# Editing an antibody Fv against UPF0125 protein FPL11_09095

The target is UPF0125 protein FPL11_09095, from Gammaproteobacteria: MAADHRHGPDDWIDVEVAYARPDRQWLIALRVQAGTTARAAVEQSGLLDDIPELDIDAAGVGIFAEPVSAETPLAPGDRVEVYRPLQIDPKAQRRHRARAQRQAQKR

The starting Fv, with its heavy (H:) and light (L:) chains each numbered sequentially: VH: QVQLVQSGAEVKKPGASVKVSCKASGYTFTSSAIHWVRQAPGQGLEWMGRIDGNGGAAKYAPRLQDRVTMTRDTSTSTVYMELSSLRSEDTAVYYCARHEPSSLAYWGQGTTVTVSS VL: DVVMTQSPLSLPVTLGQPASISCKSSQSLVVFDVFTFLNWFQQRPGQSPRRLIYWLSNRDSGVPDRFSGSGSGTDFTLKISRVEAEDVGVYYCMQSYQRLLTFGQGTRLEIK

A model of the two together, with the target as the first chain:
């Protein structure tokens, strides 16, 4: 990530954290230190205060619509996207569970 | 106040290079990236690339990547865009723009580069 | 590269009347079925581009509420509810879905 060796106010980078549910969205602009990971940016954004049950490891994250490790260091202007855990509408969720159960039974 | 001030107009011959500067103020230079966008006369906007203020990593548009180089100097809060092997089709106004949440909110005033024989 | 296609390329409008500009992307710009990373810019004659709208429908600071953005995954619209003389210029859509940004060709709005 960084080729600049300074550590202080000039080491901050501007990033975004995005998360959404059907009923609500979070689009949070924040400043983090250079070298901050996607995970740390999500934690620093305050998103988890609003959604304490959100598990970053289970949900996964992306940057500019590409899935990445939560430990990926951010670049200036990166948009971190916290995926929802599989939150399918009730019918789709029932179909999904039914397919998985049938596949497990075939094994 | 965020401000991006670009260097003055350039007149160049085909085959030469041009280096345009963009001096940033009103924000912490290393916190953001600077994009370059050009506009040929009567034409639309063409994204050329971006350079990170922190670390200086750059990404270029594929059409230009063989001819464009972007650099920055954190001590003067300035980015540079150099375009080599100039052609008449490179005649354009060249803009720098600061990366913001969601896109490009702050733009420089533009630098006219004219490539003529 | 995501290709952005605007229509019309020229749009003469009577003062006080609505205007509508279309933009289409070669792929979906939607993340989480909610966020659409489509932006609109205005360029008045002789000026630098000015951001009007980001993330589909959010007006930038100082942008009049007569401007609105809407759309779906690949089809987007900028509307001006009542065109004023100061609205003359070229309008561009731009995707910020990827790090590599791409613009539409522009729509020239003129008062007839």
């Amino acid at each position: 990530m960084a080729a600049d060796h300074r550590h202080g106010p000039d080491d901050w980078i501007d990033v975004e954290v995005a998360y959404a549910r059907p009923d609500r969205q979070w689009l949070i602009a924040l400043r983090v230190q250079a070298g901050t990971t996607a995970r740390a940016a999500v934690e620093q954004s305050g998103l988890l205060d609003d959604i304490p049950e959100l598990d970053i490891d289970a949900a996964g994250v992306g940057i500019f619509a590409e899935p990445v490790s939560a430990e990926t260091p951010l670049a200036p202007g990166d948009r971190v996207e916290v995926y929802r855990p599989l939150q399918i509408d009730p019918k789709a969720q029932r179909r999904h569970r039914a397919r998985a159960q049938r596949q497990a039974q075939k094994r | 106040q965020v401000q991006l001030v670009q260097s003055g107009a350039e007149v160049k011959k085909p085959g030469a290079s041009v280096k345009v500067s963009c001096k940033a103020s009103g924000y912490t230079f290393t916190s953001s990236a600077i994009h370059w966008v050009r506009q040929a006369p009567g034409q639309g906007l063409e994204w050329m690339g971006r350079i990170d203020g922190n670390g200086g990593a750059a990404k270029y548009a594929p059409r230009l990547q063989d001819r464009v180089t972007m650099t920055r100097d954190t001590s003067t809060s300035t980015v540079y865009m150099e375009l080599s092997s100039l052609r008449s089709e490179d005649t354009a106004v060249y803009y720098c723009a600061r990366h913001e949440p969601s896109s490009l909110a702050y733009w420089g005033q533009g630098t006219t580069v004219t490539v003529s024989s | 590269d995501v290709v952005m296609t605007q229509s019309p390329l020229s749009l003469p409008v009577t003062l006080g009347q609505p205007a509508s500009i279309s933009c289409k992307s070669s792929q979906s710009l939607v993340v989480f079925d909610v966020f659409t990373f489509l932006n609109w810019f205005q360029q008045r004659p002789g000026q630098s581009p000015r951001r009007l709208i980001y993330w589909l429908s959010n007006r930038d600071s100082g942008v009049p509420d007569r401007f609105s953005g809407s759309g779906s995954g690949t089809d987007f619209t900028l509307k001006i509810s009542r065109v004023e003389a100061e609205d003359v210029g070229v309008y561009y859509c731009m995707q910020s879905y990827q790090r590599l940004l791409t613009f539409g060709q522009g729509t020239r709005l003129e008062i007839k």

Every structure and binding outcome here comes from prediction, and none has been measured.

## Threonine at L:31

The first design puts threonine in place of L:Val31, in CDR-L1, and the predicted effect is neutral. Valine rests against target Glu81, while the similarly sized but more polar threonine only grazes Glu81 and Ala65. The looser contact has no evident cost or benefit, so valine stays.

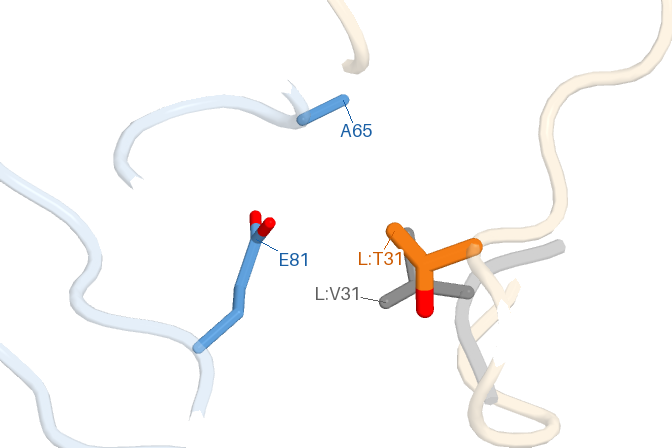
Threonine in place of L:Val31 near target Ala65 and Glu81, with the old side chain gray, the new one orange and the target blue. These views use one predicted model apiece and draw its polar contacts as dashes; the text goes by what most predictions agree on, which may be fewer bonds.

## Glycine at H:31

Glycine in place of H:Ser31, in CDR-H1, also has a neutral predicted effect. Serine touches target Ile13, hydrogen-bonds to Asp14 and pairs its backbone with those of Trp12 and Asp14. Glycine keeps only the backbone bond to Asp14, while H:Thr30 gains contact with target Asp10. The serine side chain appears dispensable, but the edit is not kept.

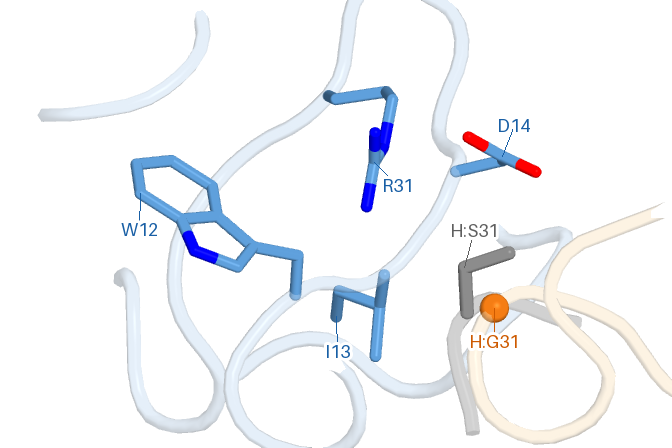
Glycine in place of H:Ser31, beside target Trp12, Ile13 and Asp14.

## Phenylalanine at H:101, valine at L:55

With phenylalanine in place of H:Pro101 (CDR-H3) and valine in place of L:Trp55 (CDR-L2), the prediction is essentially unchanged. Phenylalanine keeps proline's contact with target Ala29 and trades packing against Glu16 for a backbone hydrogen bond. The small valine loses tryptophan's contact with target Leu27. Gains and losses may cancel, and neither edit carries forward.

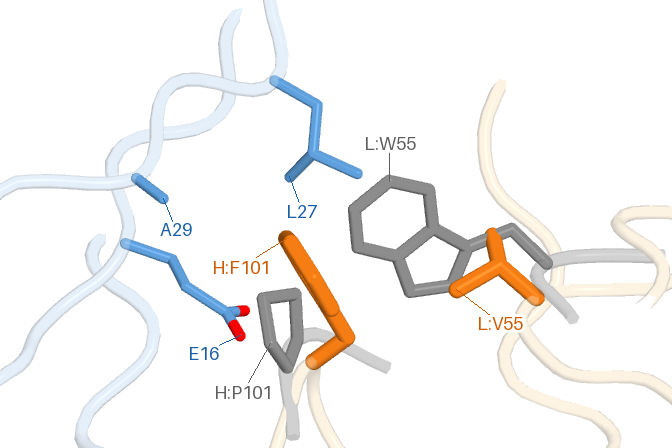
Phenylalanine at H:101 and valine at L:55, with target Glu16, Leu27 and Ala29.

## Tryptophan at H:55, glutamine at L:99

Next come tryptophan in place of H:Gly55 (CDR-H2) and glutamine in place of L:Arg99 (CDR-L3). The predicted effect is negative. The glycine has no stable target contact, whereas the arginine lies against target Phe64 and forms a salt bridge with Asp78. Lost charge or added bulk could be responsible, but the edited complex is too uncertain to tell.

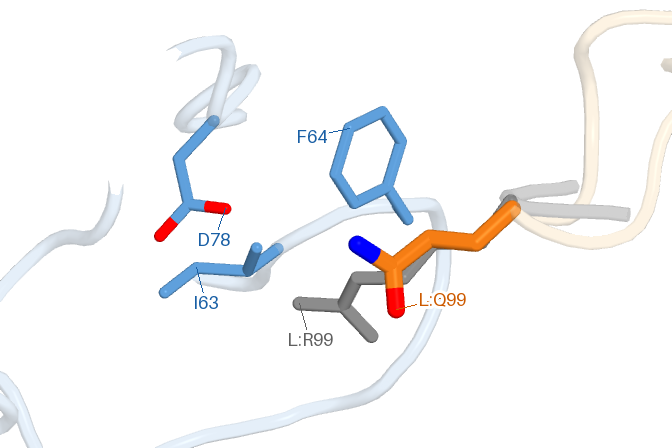
Glutamine in place of L:Arg99, with target Ile63, Phe64 and Asp78.

## Methionine at H:30, glycine at L:31, valine at L:35, tyrosine at L:99

This design combines methionine in place of H:Thr30, glycine in place of L:Val31, valine in place of L:Phe35 and tyrosine in place of L:Arg99. Together, their predicted effect is negative.

Before editing, H:Thr30 only skims the target, but L:Phe35 in CDR-L1 covers target Ala18, Tyr19, Ala20, Gln25 and Leu27. Shrinking it and L:Val31 plausibly removes packing, and tyrosine lacks arginine's charge. No reliable binding arrangement emerges to test these ideas.

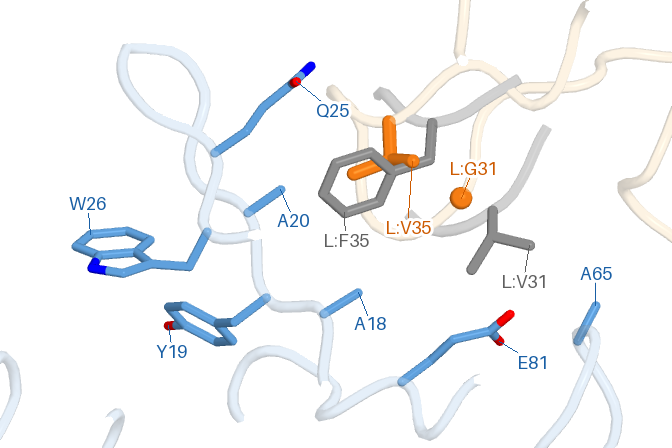
Valine at L:35 and glycine at L:31, with target Ala18, Tyr19, Gln25 and Glu81.

## Isoleucine at H:28, aspartate at H:32

Isoleucine in place of H:Thr28 and aspartate in place of H:Ser32 have a neutral predicted effect. Both CDR-H1 positions make only glancing contact before and after, the first near target Arg31 and the second near Pro76, which may be why little changes. The starting Fv remains the best design so far.

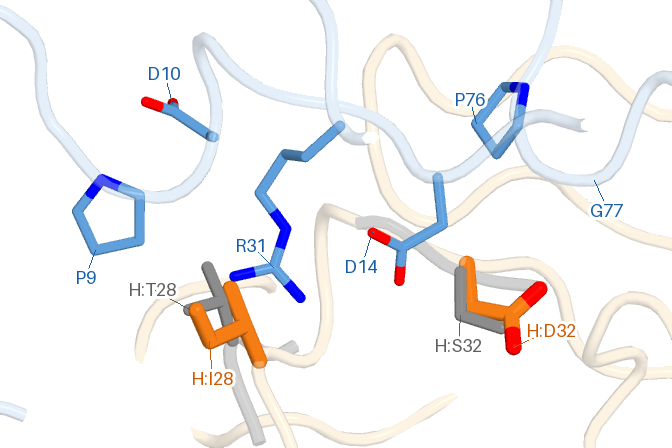
Isoleucine at H:28 and aspartate at H:32, with target Asp14, Arg31 and Pro76.

## Leucine at L:31

For leucine in place of L:Val31, the predicted effect is strongly positive. Both side chains sit against target Glu81. Elsewhere, H:Arg98 loses its salt bridge to target Asp14, and L:Val34 and L:Phe35 lose contact with target Ala20 and Ala18, respectively. The longer leucine may fit better in this setting, but the contacts do not explain so large a gain. This becomes the best design so far.

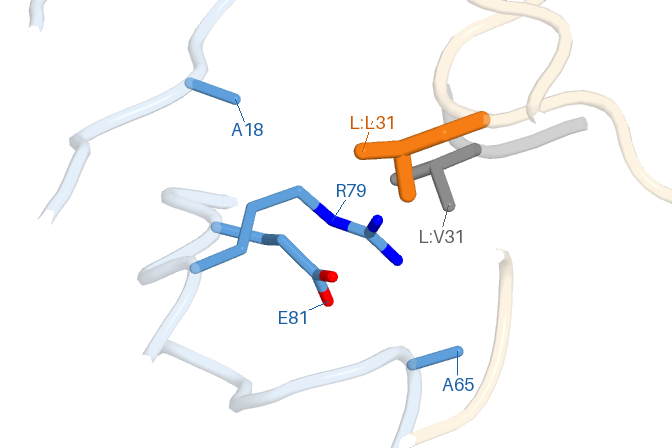
Leucine in place of L:Val31, among target Ala18, Ala65, Arg79 and Glu81.

## Tyrosine at H:54, valine at L:31, phenylalanine at L:97, alanine at L:99

The edits here are tyrosine in place of H:Asn54, valine in place of L:Leu31, phenylalanine in place of L:Tyr97 and alanine in place of L:Arg99. Their predicted effect is negative.

In CDR-H2, tyrosine keeps contact with target Ile13 and adds Ala34. Phenylalanine preserves the contacts with target Ala65 and Arg79, and valine still meets Glu81. Alanine touches target Phe64 but cannot pair with Asp78. Shortening L:99 or undoing the leucine could account for the decline, and all four edits are dropped.

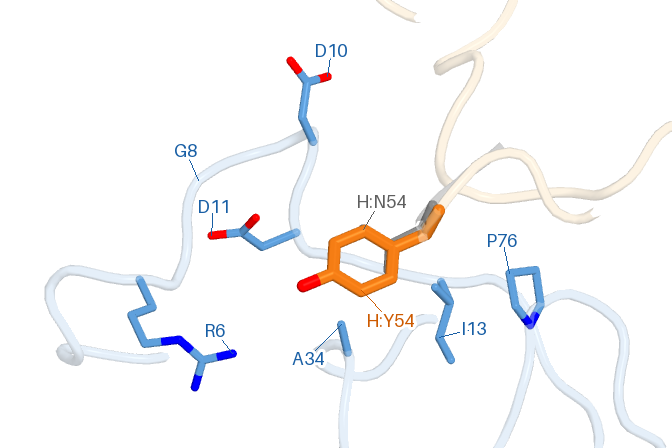
Tyrosine in place of H:Asn54, near target Ile13, Ala34 and Pro76.

## Leucine at L:32, valine at L:97

Leucine in place of L:Phe32 (CDR-L1) and valine in place of L:Tyr97 (CDR-L3) have a positive predicted effect. Leucine retains target Ala18, Tyr19, Glu81 and Tyr83 while giving up Ala20 and Val82. Valine keeps the backbone hydrogen bond to target Arg79, which needs no ring, and L:Leu31 takes over the contact with target Ala65. Smaller hydrophobic side chains may let the loops settle more comfortably, though neither edit is tested alone. Both join the best design so far.

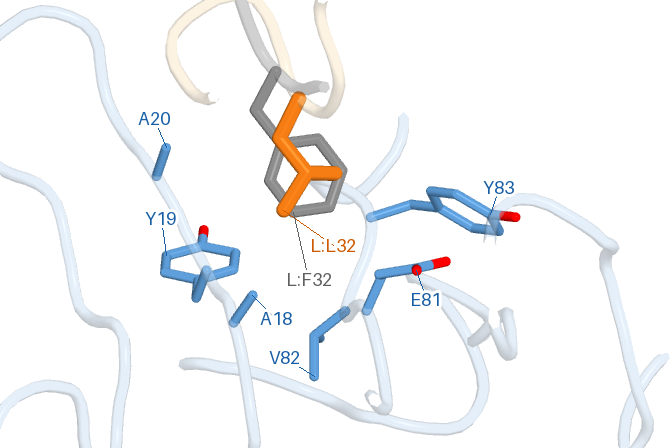
Leucine in place of L:Phe32, with target Ala18, Tyr19, Glu81 and Tyr83.

## Leucine at H:101, alanine at L:99

Pairing leucine in place of H:Pro101 with alanine in place of L:Arg99 gives a strongly negative predicted effect. Proline's now faint contact with target Glu16 becomes a backbone hydrogen bond, and H:Arg98 regains its salt bridge to target Asp14. Alanine stays against target Phe64 but loses the bridge to Asp78. Since both designs with this alanine decline, it is the likelier culprit, though never isolated.

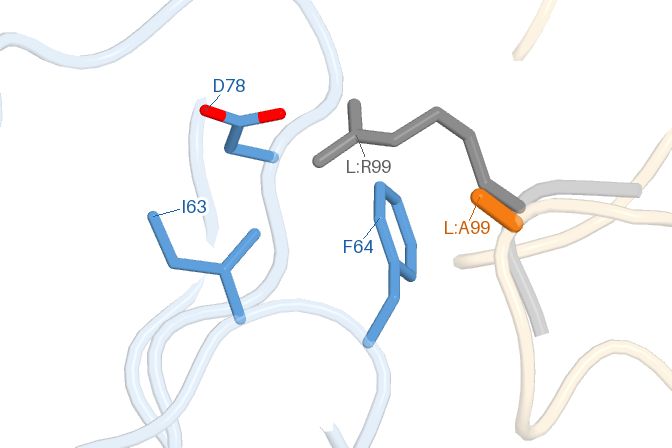
Alanine in place of L:Arg99, with target Ile63, Phe64 and Asp78.

## Tyrosines at L:34 and L:37

In CDR-L1, tyrosine goes in place of both L:Val34 and L:Phe37, and the predicted effect is negative. L:34 keeps contact with target Ala20 but loses Gln25, while either ring at L:37 lies against target Arg79. The extra bulk at L:34 may fit poorly, or an added hydroxyl may lack a partner. Neither edit is kept.

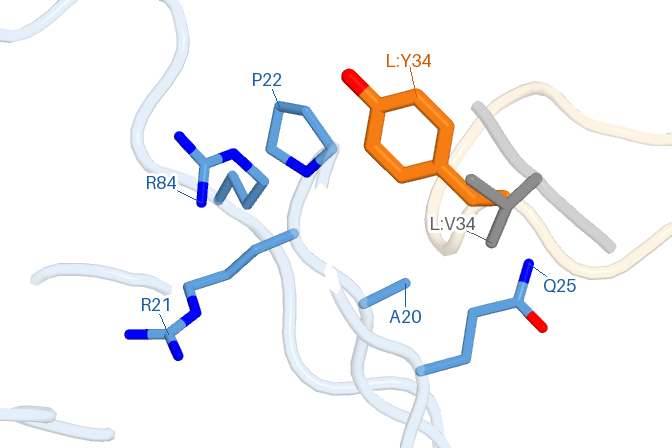
Tyrosine in place of L:Val34, near target Ala20 and Gln25.

## Alanine at H:31, asparagine at L:99

Alanine in place of H:Ser31, with asparagine in place of L:Arg99, has a neutral predicted effect. Alanine loses the side-chain hydrogen bond to target Asp14 but keeps the backbone one. Asparagine touches target Phe64 without a salt bridge to Asp78, so that bridge is apparently not essential. New CDR-H3 contacts with target Glu16, Gly77 and Arg79 may compensate. The best design so far stands.

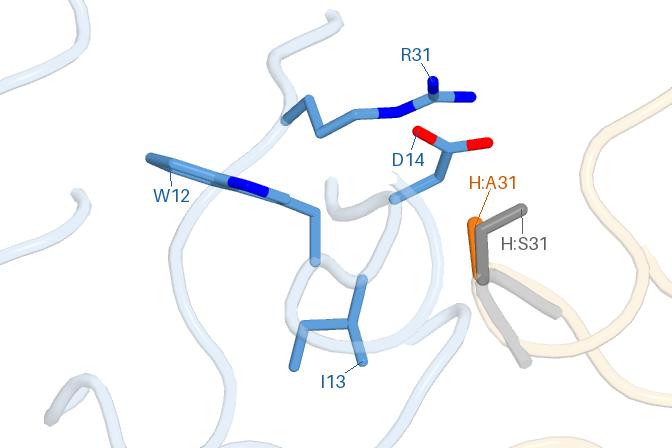
Alanine in place of H:Ser31, beside target Ile13 and Asp14.

## Valine at H:32, alanine at H:55, valine at L:31, lysine at L:55

This design has valine in place of H:Ser32, alanine in place of H:Gly55, valine in place of L:Leu31 and lysine in place of L:Trp55. The predicted effect is positive.

H:32 still only brushes the target, and H:55 still has no lasting contact. L:Val31 keeps target Glu81 but loses Ala65. Lysine meets target Leu27 as tryptophan does, presumably through its hydrocarbon stem. Elsewhere, H:Asn54 gains contact with target Pro76, and H:Ser102 a hydrogen bond to target Arg79. The benefit may therefore be indirect, and no single edit can claim it. All four carry forward.

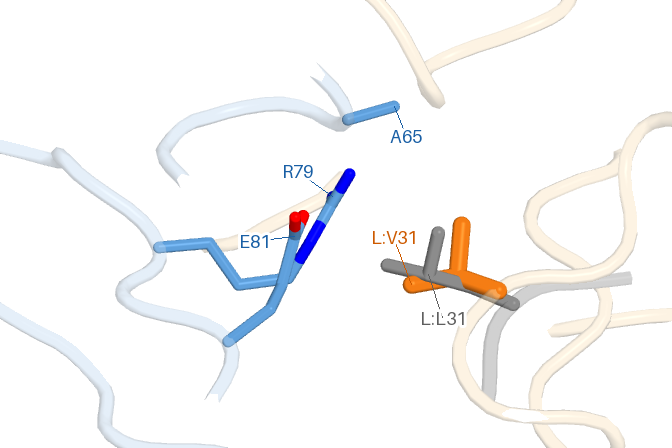
Valine in place of L:Leu31, with target Ala65, Arg79 and Glu81.

## Histidine at H:31, threonine at H:50, leucine at H:101, lysine at L:99

Histidine in place of H:Ser31, threonine in place of H:Arg50, leucine in place of H:Pro101 and lysine in place of L:Arg99 add up to a neutral predicted effect.

Histidine keeps the backbone bond to target Asp14 and exchanges serine's other contacts for Trp12 and Arg31. The short threonine loses arginine's hydrogen bond to the target Pro76 backbone. Leucine still touches target Glu16, and lysine, also positively charged, preserves the Phe64 contact and Asp78 salt bridge. None is adopted.

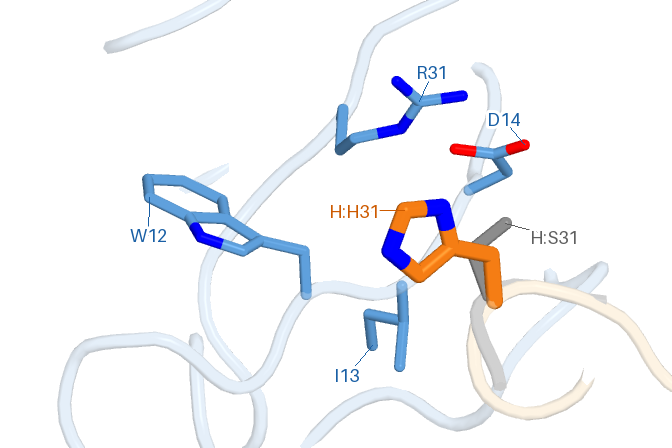
Histidine in place of H:Ser31, with target Trp12, Asp14 and Arg31.

## Asparagine at H:102, lysine at L:31

With asparagine in place of H:Ser102 (CDR-H3) and lysine in place of L:Val31, the predicted effect is strongly negative. Asparagine keeps the hydrogen bond to target Glu16 but loses the one to Arg79. Lysine might seem a natural partner for target Glu81, yet it leaves that residue for Ala65 and forms no salt bridge. Either loss could matter, and both edits are discarded.

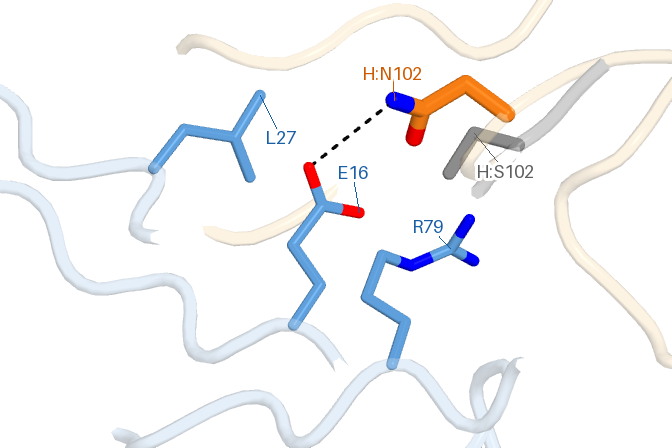
Asparagine in place of H:Ser102, with target Glu16, Leu27 and Arg79.

## Histidine at H:32

Histidine in place of H:Val32 has a neutral predicted effect. Where valine only grazes target Asp14, histidine presses against it and makes a hydrogen bond. H:Thr30 also gains a bond to the target Asp10 backbone. However, H:Ser31 loses its side-chain bond to target Asp14, suggesting an exchange of partners with little net gain. Valine stays.

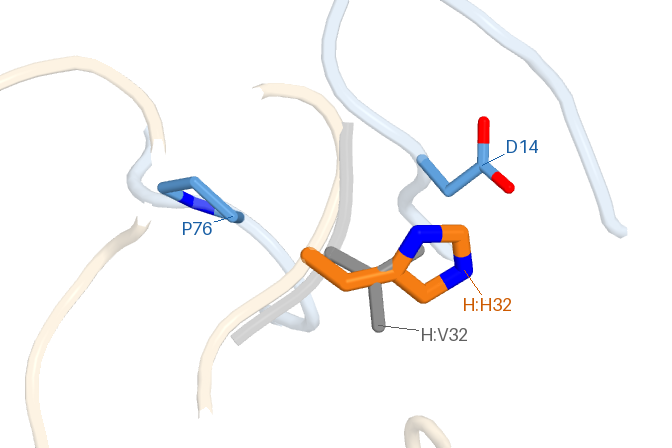
Histidine in place of H:Val32, with target Asp14 and Pro76.

## What this target wants from a binder

The best design overall: VH: QVQLVQSGAEVKKPGASVKVSCKASGYTFTSVAIHWVRQAPGQGLEWMGRIDGNAGAAKYAPRLQDRVTMTRDTSTSTVYMELSSLRSEDTAVYYCARHEPSSLAYWGQGTTVTVSS VL: DVVMTQSPLSLPVTLGQPASISCKSSQSLVVLDVFTFLNWFQQRPGQSPRRLIYKLSNRDSGVPDRFSGSGSGTDFTLKISRVEAEDVGVYYCMQSVQRLLTFGQGTRLEIK

It carries H:Val32, H:Ala55, L:Leu32, L:Lys55 and L:Val97, with L:31 back at valine. Relative to the start, the predicted effect is strongly positive, and the interface is modelled with confidence.

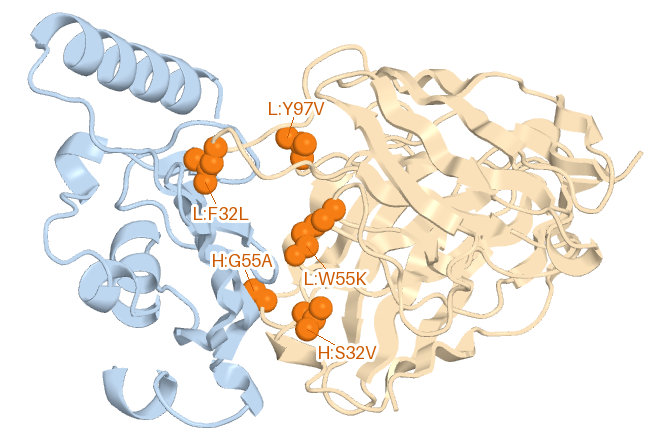
The final complex, with the target pale blue, the binder pale orange and side chains that differ from the start as orange spheres.

In the light chain, the predictions favor a hydrophobic CDR-L1 over target Ala18, Tyr19, Gln25 and Glu81: valine or leucine at L:31, leucine at L:32, valine at L:34 and phenylalanine at L:35. Target Arg79 is held by L:Phe37 and by backbone bonds from L:96 and L:97, where valine suffices. Arginine or lysine at L:99 suits target Phe64 and Asp78, although asparagine is tolerated in one combination.

In the heavy chain, they favor hydrogen bonding: the H:31 backbone to target Asp14, H:His99 to target Gly77, and a small serine at H:102 to target Glu16 and Arg79. CDR-H2 adds packing around target Ile13 and Pro76, while H:31 and H:32 accept varied side chains.

The edits to avoid, all judged only in combinations, are alanine, glutamine or tyrosine at L:99, glycine or lysine at L:31, a smaller L:35, tyrosines at L:34 and L:37, tryptophan at H:55 and asparagine at H:102. Extra contacts alone are a poor guide to better predicted binding.